# Tuning a minibinder against an NlpC/P60 protein

The binder covers a loop-rich surface on an NlpC/P60 domain-containing protein from Furfurilactobacillus rossiae, where aromatic side chains and a proline lie among polar and charged groups. The binder itself is a helical miniprotein of 79 residues. All structures and binding effects here are computed predictions rather than measurements.

Target sequence: MINNKKYYFDSNGNRVVGSVNINGLTYGTDSNGAINDSPEAISTLIKTLYSEIGKPYVWGASGPSAFDCSGLVQYAYAAAGISLPRVTTQQERVGYHVGLNNLRTGDLLFWGSVGDSYHVAVYIGNWQMIEAPYPGATVHVTSLNGWTPDFATRVL

Starting binder: MSIIEKAKEEVKTREDAIELLKEALEEGKDDETLFEVISYLARNNEEYARLIAKLVNKLKNKGIQSWRVFVKVFIKELQ

In silico complex, binder last:
């Protein structure tokens, strides 16, 4: 840590600039080698989620033309290079729990009891999520003010 | 009058929704028709929308994908 920035040094002691791989995730750096706070996969994840807005909810669907809640999450994370399980109760076990007061773009939001979740969406900042919400609707941005998640996890 | 037209014109209360769904089951409506009725209810009542999503996912987590089974569960939940 130098000036509250993180840096990576190779085996020769050289500061790495451009990109680094930490625990299997690629991070970019600024021109001085300061490692970005979030992996590059989050940018891909979010771009993918926005590109799916307007596609219909279909029970059991996991893309590319239609989704259910966990199918959308699985599809978008796959585009970002992360393979997630198909259903909500399995998805909630990936990564680690984070507090709802510490959400970061890309975090998974769950409804239901831990171990028995019934809905999942992706946090996109500003107390908003992208979800495939229910039959008859399309993938869209939804405010968390109307329906606050019960818990959250971080995979990236 | 089709079951979808009944949903649009006659469903005002929870009891109306229950009676419509029971009628659809008794008449042997196929999964495609049941999906259309459920989608209409979800689009037009946010409370139903979230309950429908919850029940769909609970059935999916159990490996069940049947609108007929869903409707039976949904009726019980509404009662």
């Amino acid at each position: 840590m130098i000036n509250n920035k993180k840096y990576y040094f190779d085996s020769n002691g050289n500061r790495v600039v451009g990109s680094v791989n930490i625990n299997g995730l690629t991070y970019g750096t600024d021109s001085n080698g300061a490692i970005n706070d979030s992996p590059e996969a989050i940018s891909t994840l979010i771009k993918t989620l926005y590109s799916e807005i307007g596609k219909p909810y279909v029970w059991g669907a996991s893309g590319p033309s239609a989704f259910d809640c966990s199918g959308l999450v699985q599809y978008a994370y796959a585009a970002a290079g992360i393979s997630l399980p198909r259903v909500t109760t399995q998805q909630e076990r990936v990564g680690y729990h984070v507090g709802l007061n510490n959400l970061r773009t890309g975090d998974l939001l769950f409804w239901g009891s831990v171990g028995d979740s019934y809905h999942v969406a992706v946090y996109i900042g500003n107390w908003q999520m992208i979800e495939a919400p229910y039959p008859g609707a399309t993938v869209h941005v939804t405010s968390l003010n109307g329906w606050t998640p019960d818990f959250a996890t971080r995979v990236l | 009058m089709s079951i979808i037209e009944k949903a649009k014109e006659e469903v005002k209360t929870r009891e109306d929704a229950i009676e419509l769904l029971k009628e659809a089951l008794e008449e042997g409506k196929d999964d495609e028709t049941l999906f259309e009725v459920i989608s209409y209810l979800a689009r037009n009542n946010e409370e139903y929308a979230r309950l429908i999503a919850k029940l769909v996912n609970k059935l999916k987590n159990k490996g069940i994908q049947s609108w007929r089974v869903f409707v039976k569960v949904f009726i019980k939940e509404l009662q």

Binder helix 4 supplies most of the contacts, reaching target Y134, Y118 and W59. Helix 3 meets the target loop around P135, while helix 5 and the loop before it lie against target W59. Each mutant is compared with the parent sequence, meaning the best design so far, and mutations carry forward only where stated.

## 1. V56E

Binder V56, in helix 4, rests against target W59. V56E leaves predicted binding essentially unchanged. The glutamate hydrogen-bonds to target Y57 and adds a backbone hydrogen bond with W59, but the cost of pulling water off a carboxylate may cancel the benefit.

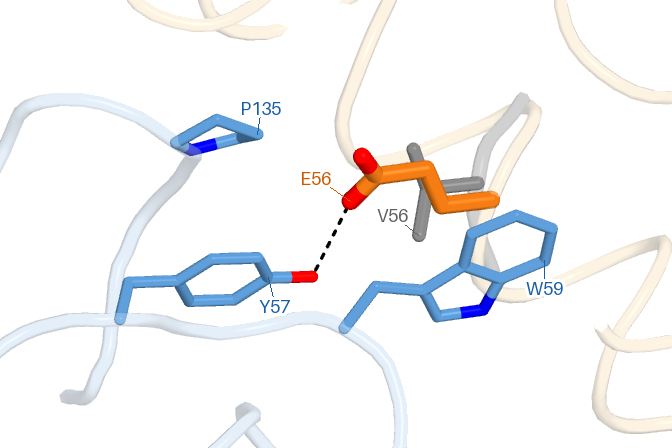
V56E beside target Y57, W59 and P135, with the old side chain gray, the new one orange and target residues blue. Each close-up shows one of several predicted models, with close polar atoms joined by dashes; the text goes by what most predictions agree on, which may be fewer bonds.

## 2. A53Y

Binder A53, in helix 4, sits against target Y134. As a result of A53Y, a great deal of predicted affinity is lost. No reliable bound arrangement emerges, so the reason is an inference: a tyrosine ring probably cannot fit where a methyl group does.

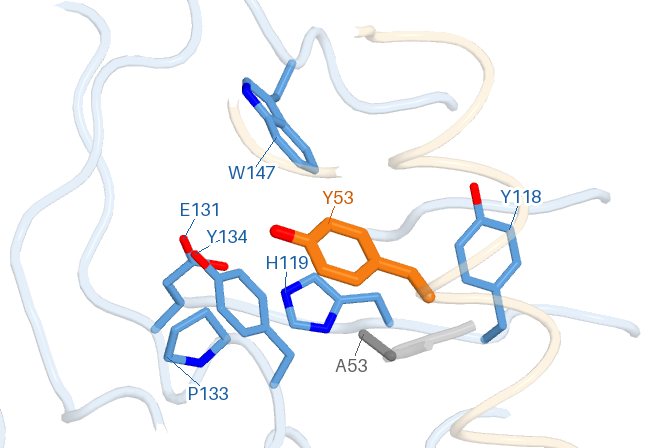
A53Y with target Y118, H119, E131, Y134 and W147.

## 3. S39Q/Q65H

Binder S39, in helix 3, grazes target P135 and G136. Binder loop residue Q65 lies against target W59 and hydrogen-bonds to its backbone. What S39Q/Q65H does, basically, is leave modelled binding about as it was. H65 reproduces the glutamine's contacts and Q39 settles against target G136, while binder A42 and W67 lose touch with target Y134 and P135, respectively. It may be an even trade.

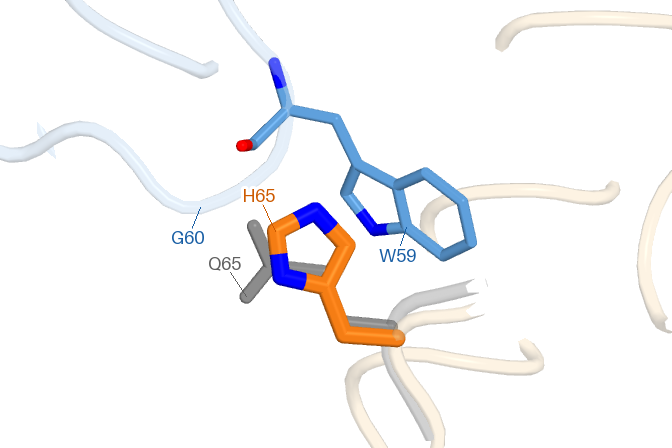
Q65H with target W59 and G60.

## 4. I64Q

Binder I64, in the loop before helix 5, only brushes target W59. For I64Q, the predicted direction of binding is flat. Glutamine is just as peripheral, which may be why it makes little difference.

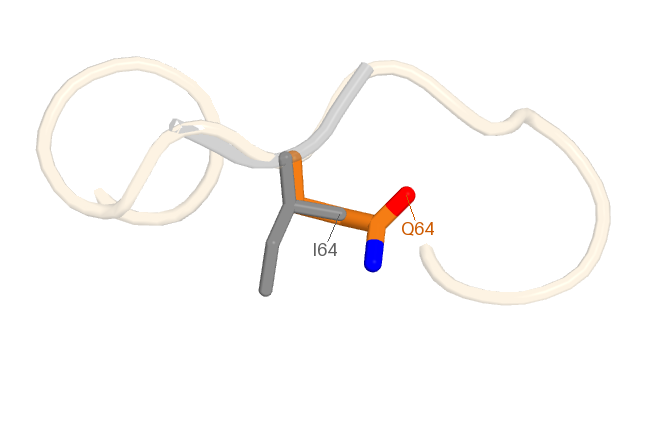
I64Q, with no target residue near enough to draw.

## 5. I52V

Binder I52, in helix 4, contacts target P135. Following I52V, the complex is predicted to be less stable. Its geometry is uncertain, but valine is a carbon shorter and may fall short of the proline ring.

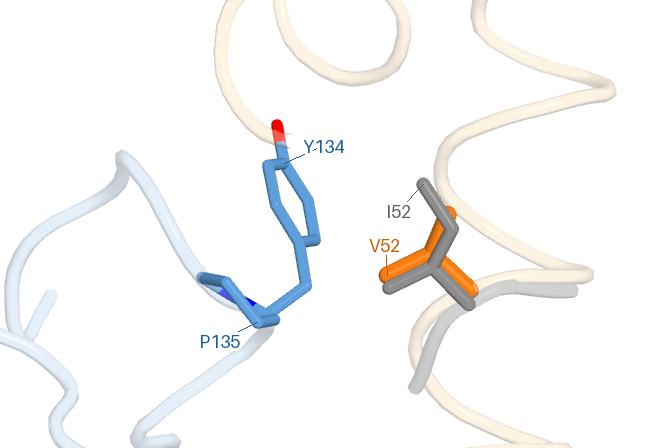
I52V with target Y134 and P135.

## 6. K54L

Binder K54, in helix 4, lies along target Y118. K54L weakens predicted binding, and the mutant cannot be placed with confidence. Lysine's long, flexible chain may drape over the ring in a way that branched leucine cannot.

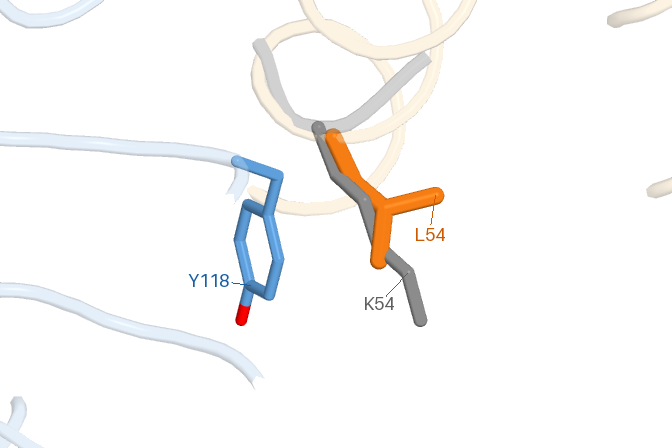
K54L with target Y118.

## 7. F70H

Binder F70, in helix 5, presses on target W59. As a result of F70H, computed affinity is lost. There is no dependable structure to inspect, but a smaller, more polar ring plausibly makes a poorer hydrophobic partner for the tryptophan.

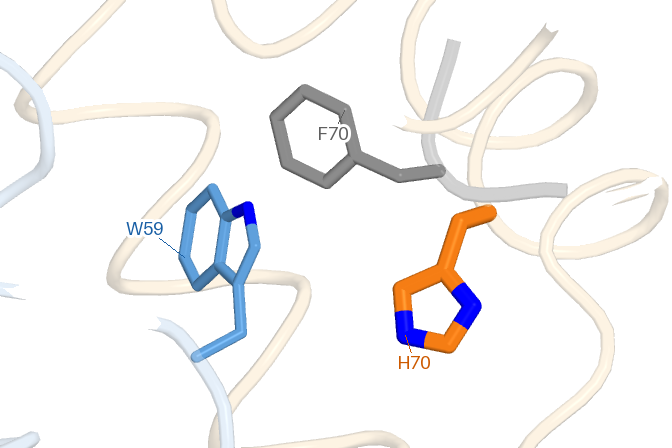
F70H with target W59.

## 8. I64M

Binder I64 sits at the rim, hardly reaching target W59. What I64M does is reduce predicted binding. Methionine also just skims that ring. Binder V56 gains a backbone hydrogen bond with target W59 and binder K60 loses contact with target V87, but both shifts also accompany the neutral I64Q, so the contacts do not explain the loss.

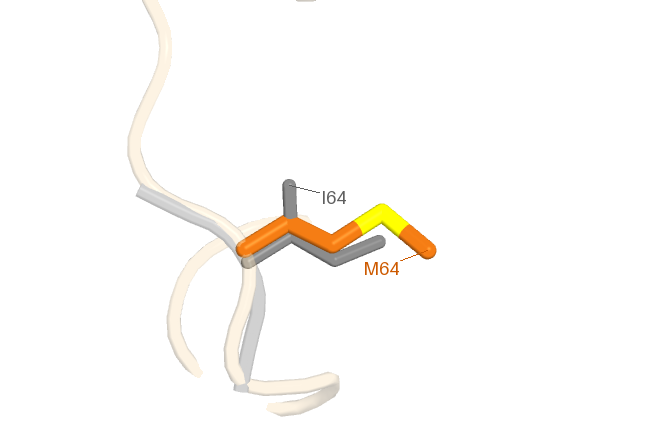
I64M, with no target residue within drawing range.

## 9. R50H/N57D

In helix 4, binder R50 forms a salt bridge with target E131 and leans on W147. Binder N57 touches target Y118 and hydrogen-bonds to its backbone. For R50H/N57D, predicted binding heads sharply downward, with no trustworthy bound structure. Histidine is short and mostly neutral, so it probably gives up the salt bridge, and aspartate lacks asparagine's hydrogen-bond donor. Either mutation, or both, could be responsible.

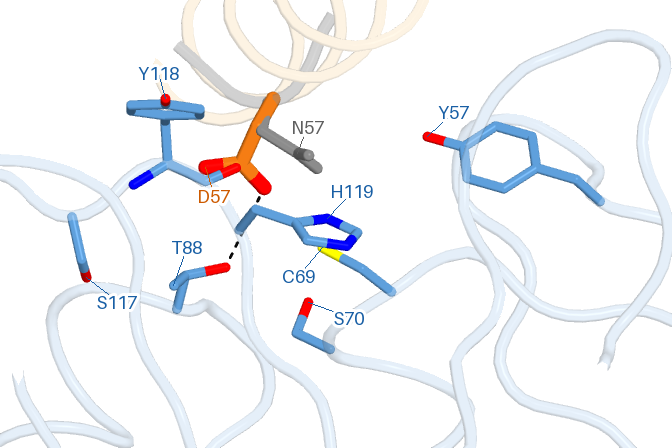
N57D among target residues including Y57, C69, S117, Y118 and H119.

## 10. R43M

Binder R43, in helix 3, rests on target G136. Following R43M, the modelled complex is more stable. Methionine covers both G136 and A137 of the target, and a flexible, nonpolar chain likely suits this small, uncharged patch better than arginine does. R43M joins the parent sequence.

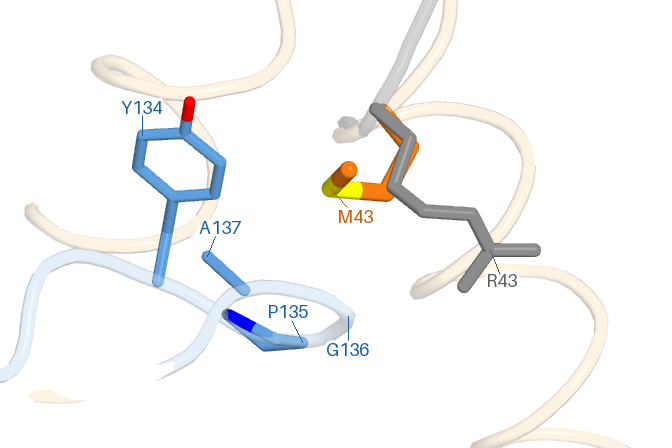
R43M with target Y134, P135, G136 and A137.

## 11. V56E

Binder V56 still contacts target W59, now in a parent sequence carrying M43. Here V56E weakens predicted binding. Glutamate again makes its hydrogen bonds with target Y57 and W59, and also reaches P135. However, binder S39 loses a hydrogen bond to the target G136 backbone and binder W67 loses contact with P135, which may outweigh the gains.

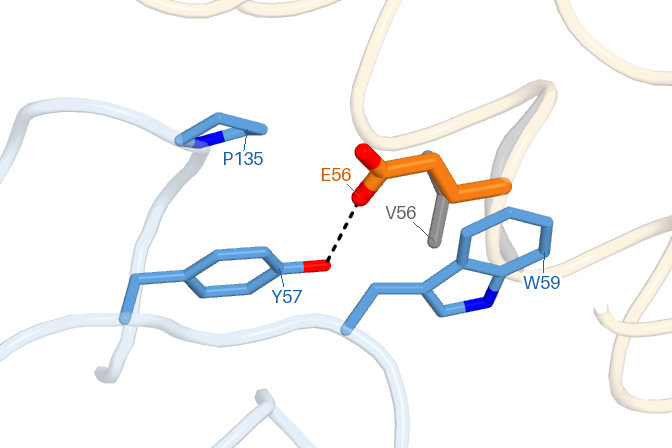
V56E with target Y57, W59 and P135.

## 12. W67Y

Binder W67, in helix 5, spans target W59 and P135. With W67Y, predicted affinity is neither appreciably gained nor lost. Tyrosine keeps only the W59 contact, while binder V56 picks up a backbone hydrogen bond with that same residue, perhaps compensating.

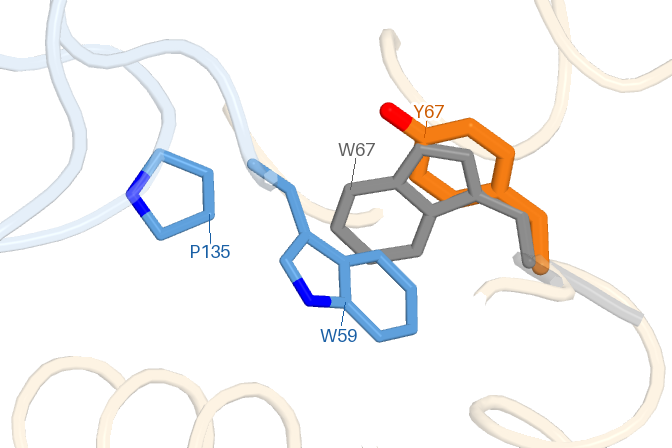
W67Y with target W59 and P135.

## 13. M43W

Binder M43 covers target G136 and A137. What M43W does is cut predicted binding severely. Tryptophan retains only the A137 contact. Hydrophobicity alone seems insufficient here, and a rigid, bulky ring probably cannot follow the loop as methionine does.

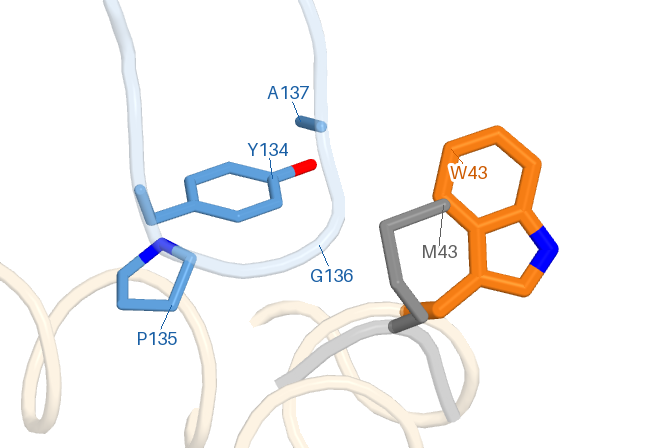
M43W with target Y134, P135, G136 and A137.

## 14. N61Q

Binder N61, in helix 4, hydrogen-bonds to target T88 and the backbone of S117. For N61Q, the expected direction of binding is downward. Glutamine keeps those bonds, but binder R50 and A53 come away from target Y134. Accommodating the extra methylene may nudge the whole helix.

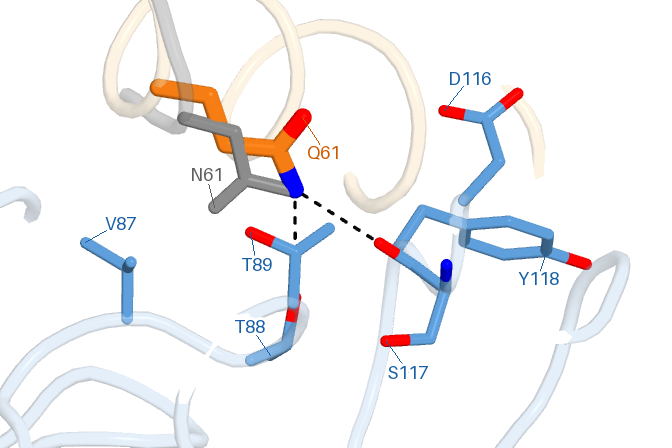
N61Q with target V87, T88, T89, D116, S117 and Y118.

## 15. A49F

Binder A49, in helix 4, faces and touches target Y134. Following A49F, the complex is predicted to be far less stable, and its arrangement is unresolved. As with A53Y, the likely problem is an aromatic ring crowding a space sized for alanine.

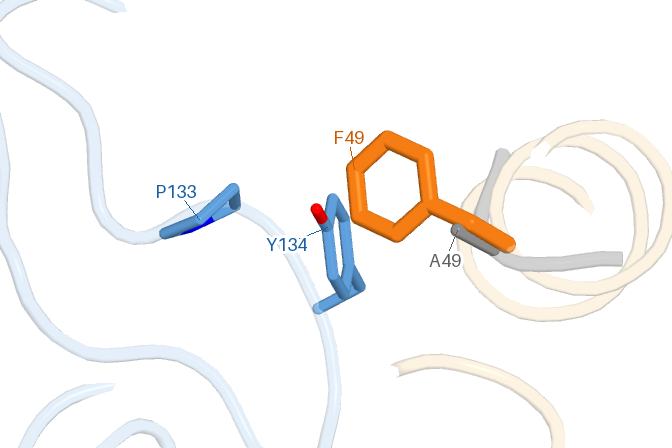
A49F laid onto the earlier design's pose, with target P133 and Y134.

## 16. K60L/Q65L

Binder K60, in helix 4, contacts target W59, D68 and V87. It forms a salt bridge with D68 and a hydrogen bond with S70, but also sits near the target's positively charged R86. Binder Q65 touches target W59 and hydrogen-bonds to its backbone. K60L/Q65L strengthens predicted binding.

L60 keeps only the contact with target V87, and L65 lies over target W59 and G60. Binder V56 gains its backbone hydrogen bond with W59, while binder N61 adds a hydrogen bond to the target T88 backbone and a contact with T89. Relief of charge repulsion and better nonpolar packing may outweigh the lost polar bonds, though neither mutation is tested alone. Both join the parent sequence.

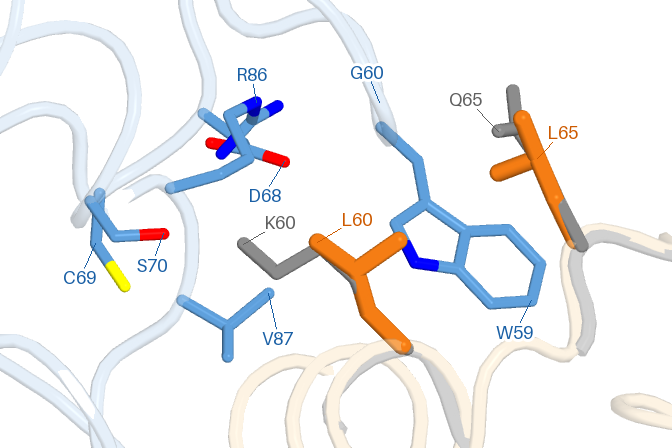
K60L/Q65L with target W59, G60, D68, S70, R86 and V87.

## 17. W67Y

Binder W67 still bridges target W59 and P135, now alongside L60 and L65. As a result of W67Y, predicted affinity is gained. Tyrosine again touches only W59, so the contacts do not explain the difference from mutant 12. The smaller ring may fit better with the new leucines present. W67Y joins the parent sequence.

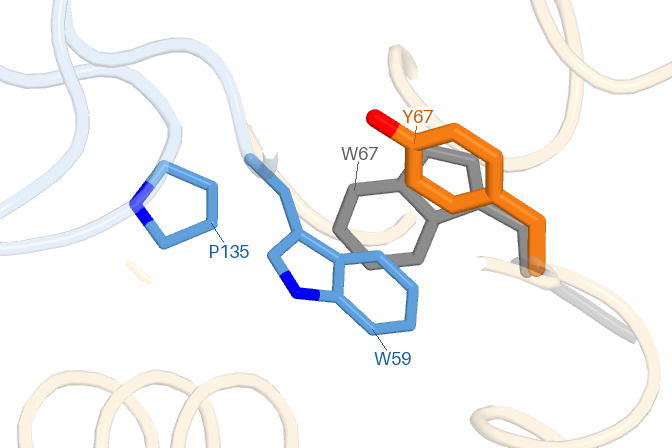
W67Y beside target W59 and P135.

## 18. V56E

Binder V56 now has both a packing contact and a backbone hydrogen bond with target W59. V56E basically leaves predicted binding as it was. Glutamate adds the hydrogen bond to target Y57 and contact with P135, but binder S39 again loses its bond to target G136. That loss and the cost of desolvating the charge may offset the additions.

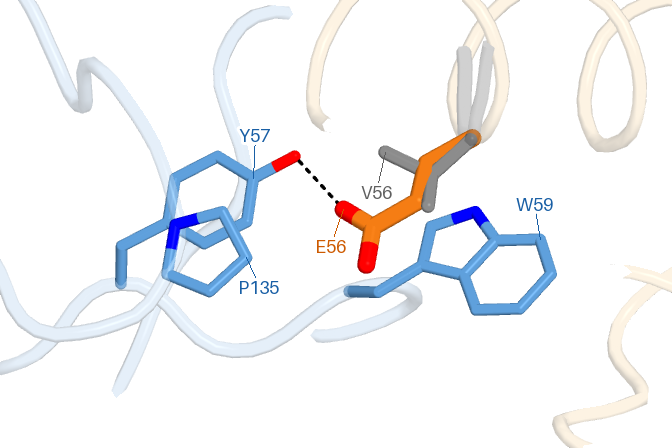
V56E next to target Y57, W59 and P135.

## The resulting design

The best design carries R43M/K60L/Q65L/W67Y. It is predicted to bind far better than the starting binder, and its interface is modelled with confidence.

Final binder: MSIIEKAKEEVKTREDAIELLKEALEEGKDDETLFEVISYLAMNNEEYARLIAKLVNKLLNKGILSYRVFVKVFIKELQ

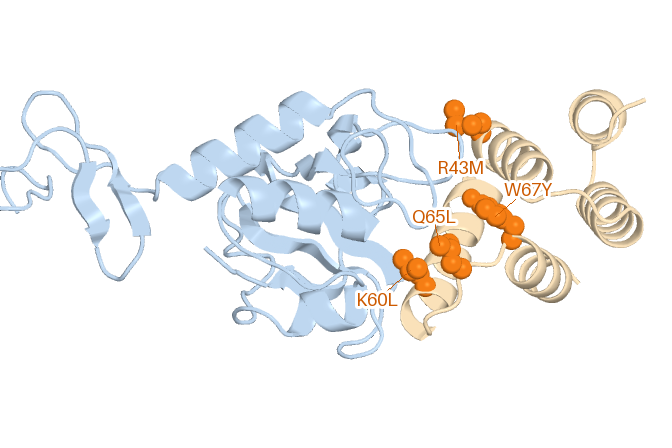
The whole final complex, with the target pale blue, the binder pale orange and side chains that differ from the start as orange spheres.

## What this target wants

The predictions favor a closely fitted helix 4. That means small binder residues A49 and A53 against target Y134, binder I52 on target P135, and binder K54 along target Y118. They also favor keeping the binder's polar anchors: N61 at its present length for target T88 and S117, and R50 and N57 (tested only together) for target E131 and the Y118 backbone.

Around target W59, the preferred binder surface is largely nonpolar and aromatic, made of V56, L59, L65, Y67 and F70, with L60 nearby on target V87. Y67 helps only once L60 and L65 are present. At binder position 43, flexible, nonpolar methionine is the best of those tried for target G136 and A137.

The predictions argue against aromatic bulk at binder positions 43, 49 and 53, a shorter chain at 52, leucine at 54, methionine at 64 and histidine at 70. Glutamate at 56 adds a hydrogen bond to target Y57 in every background tried, yet never improves predicted binding, so valine remains the favored choice there.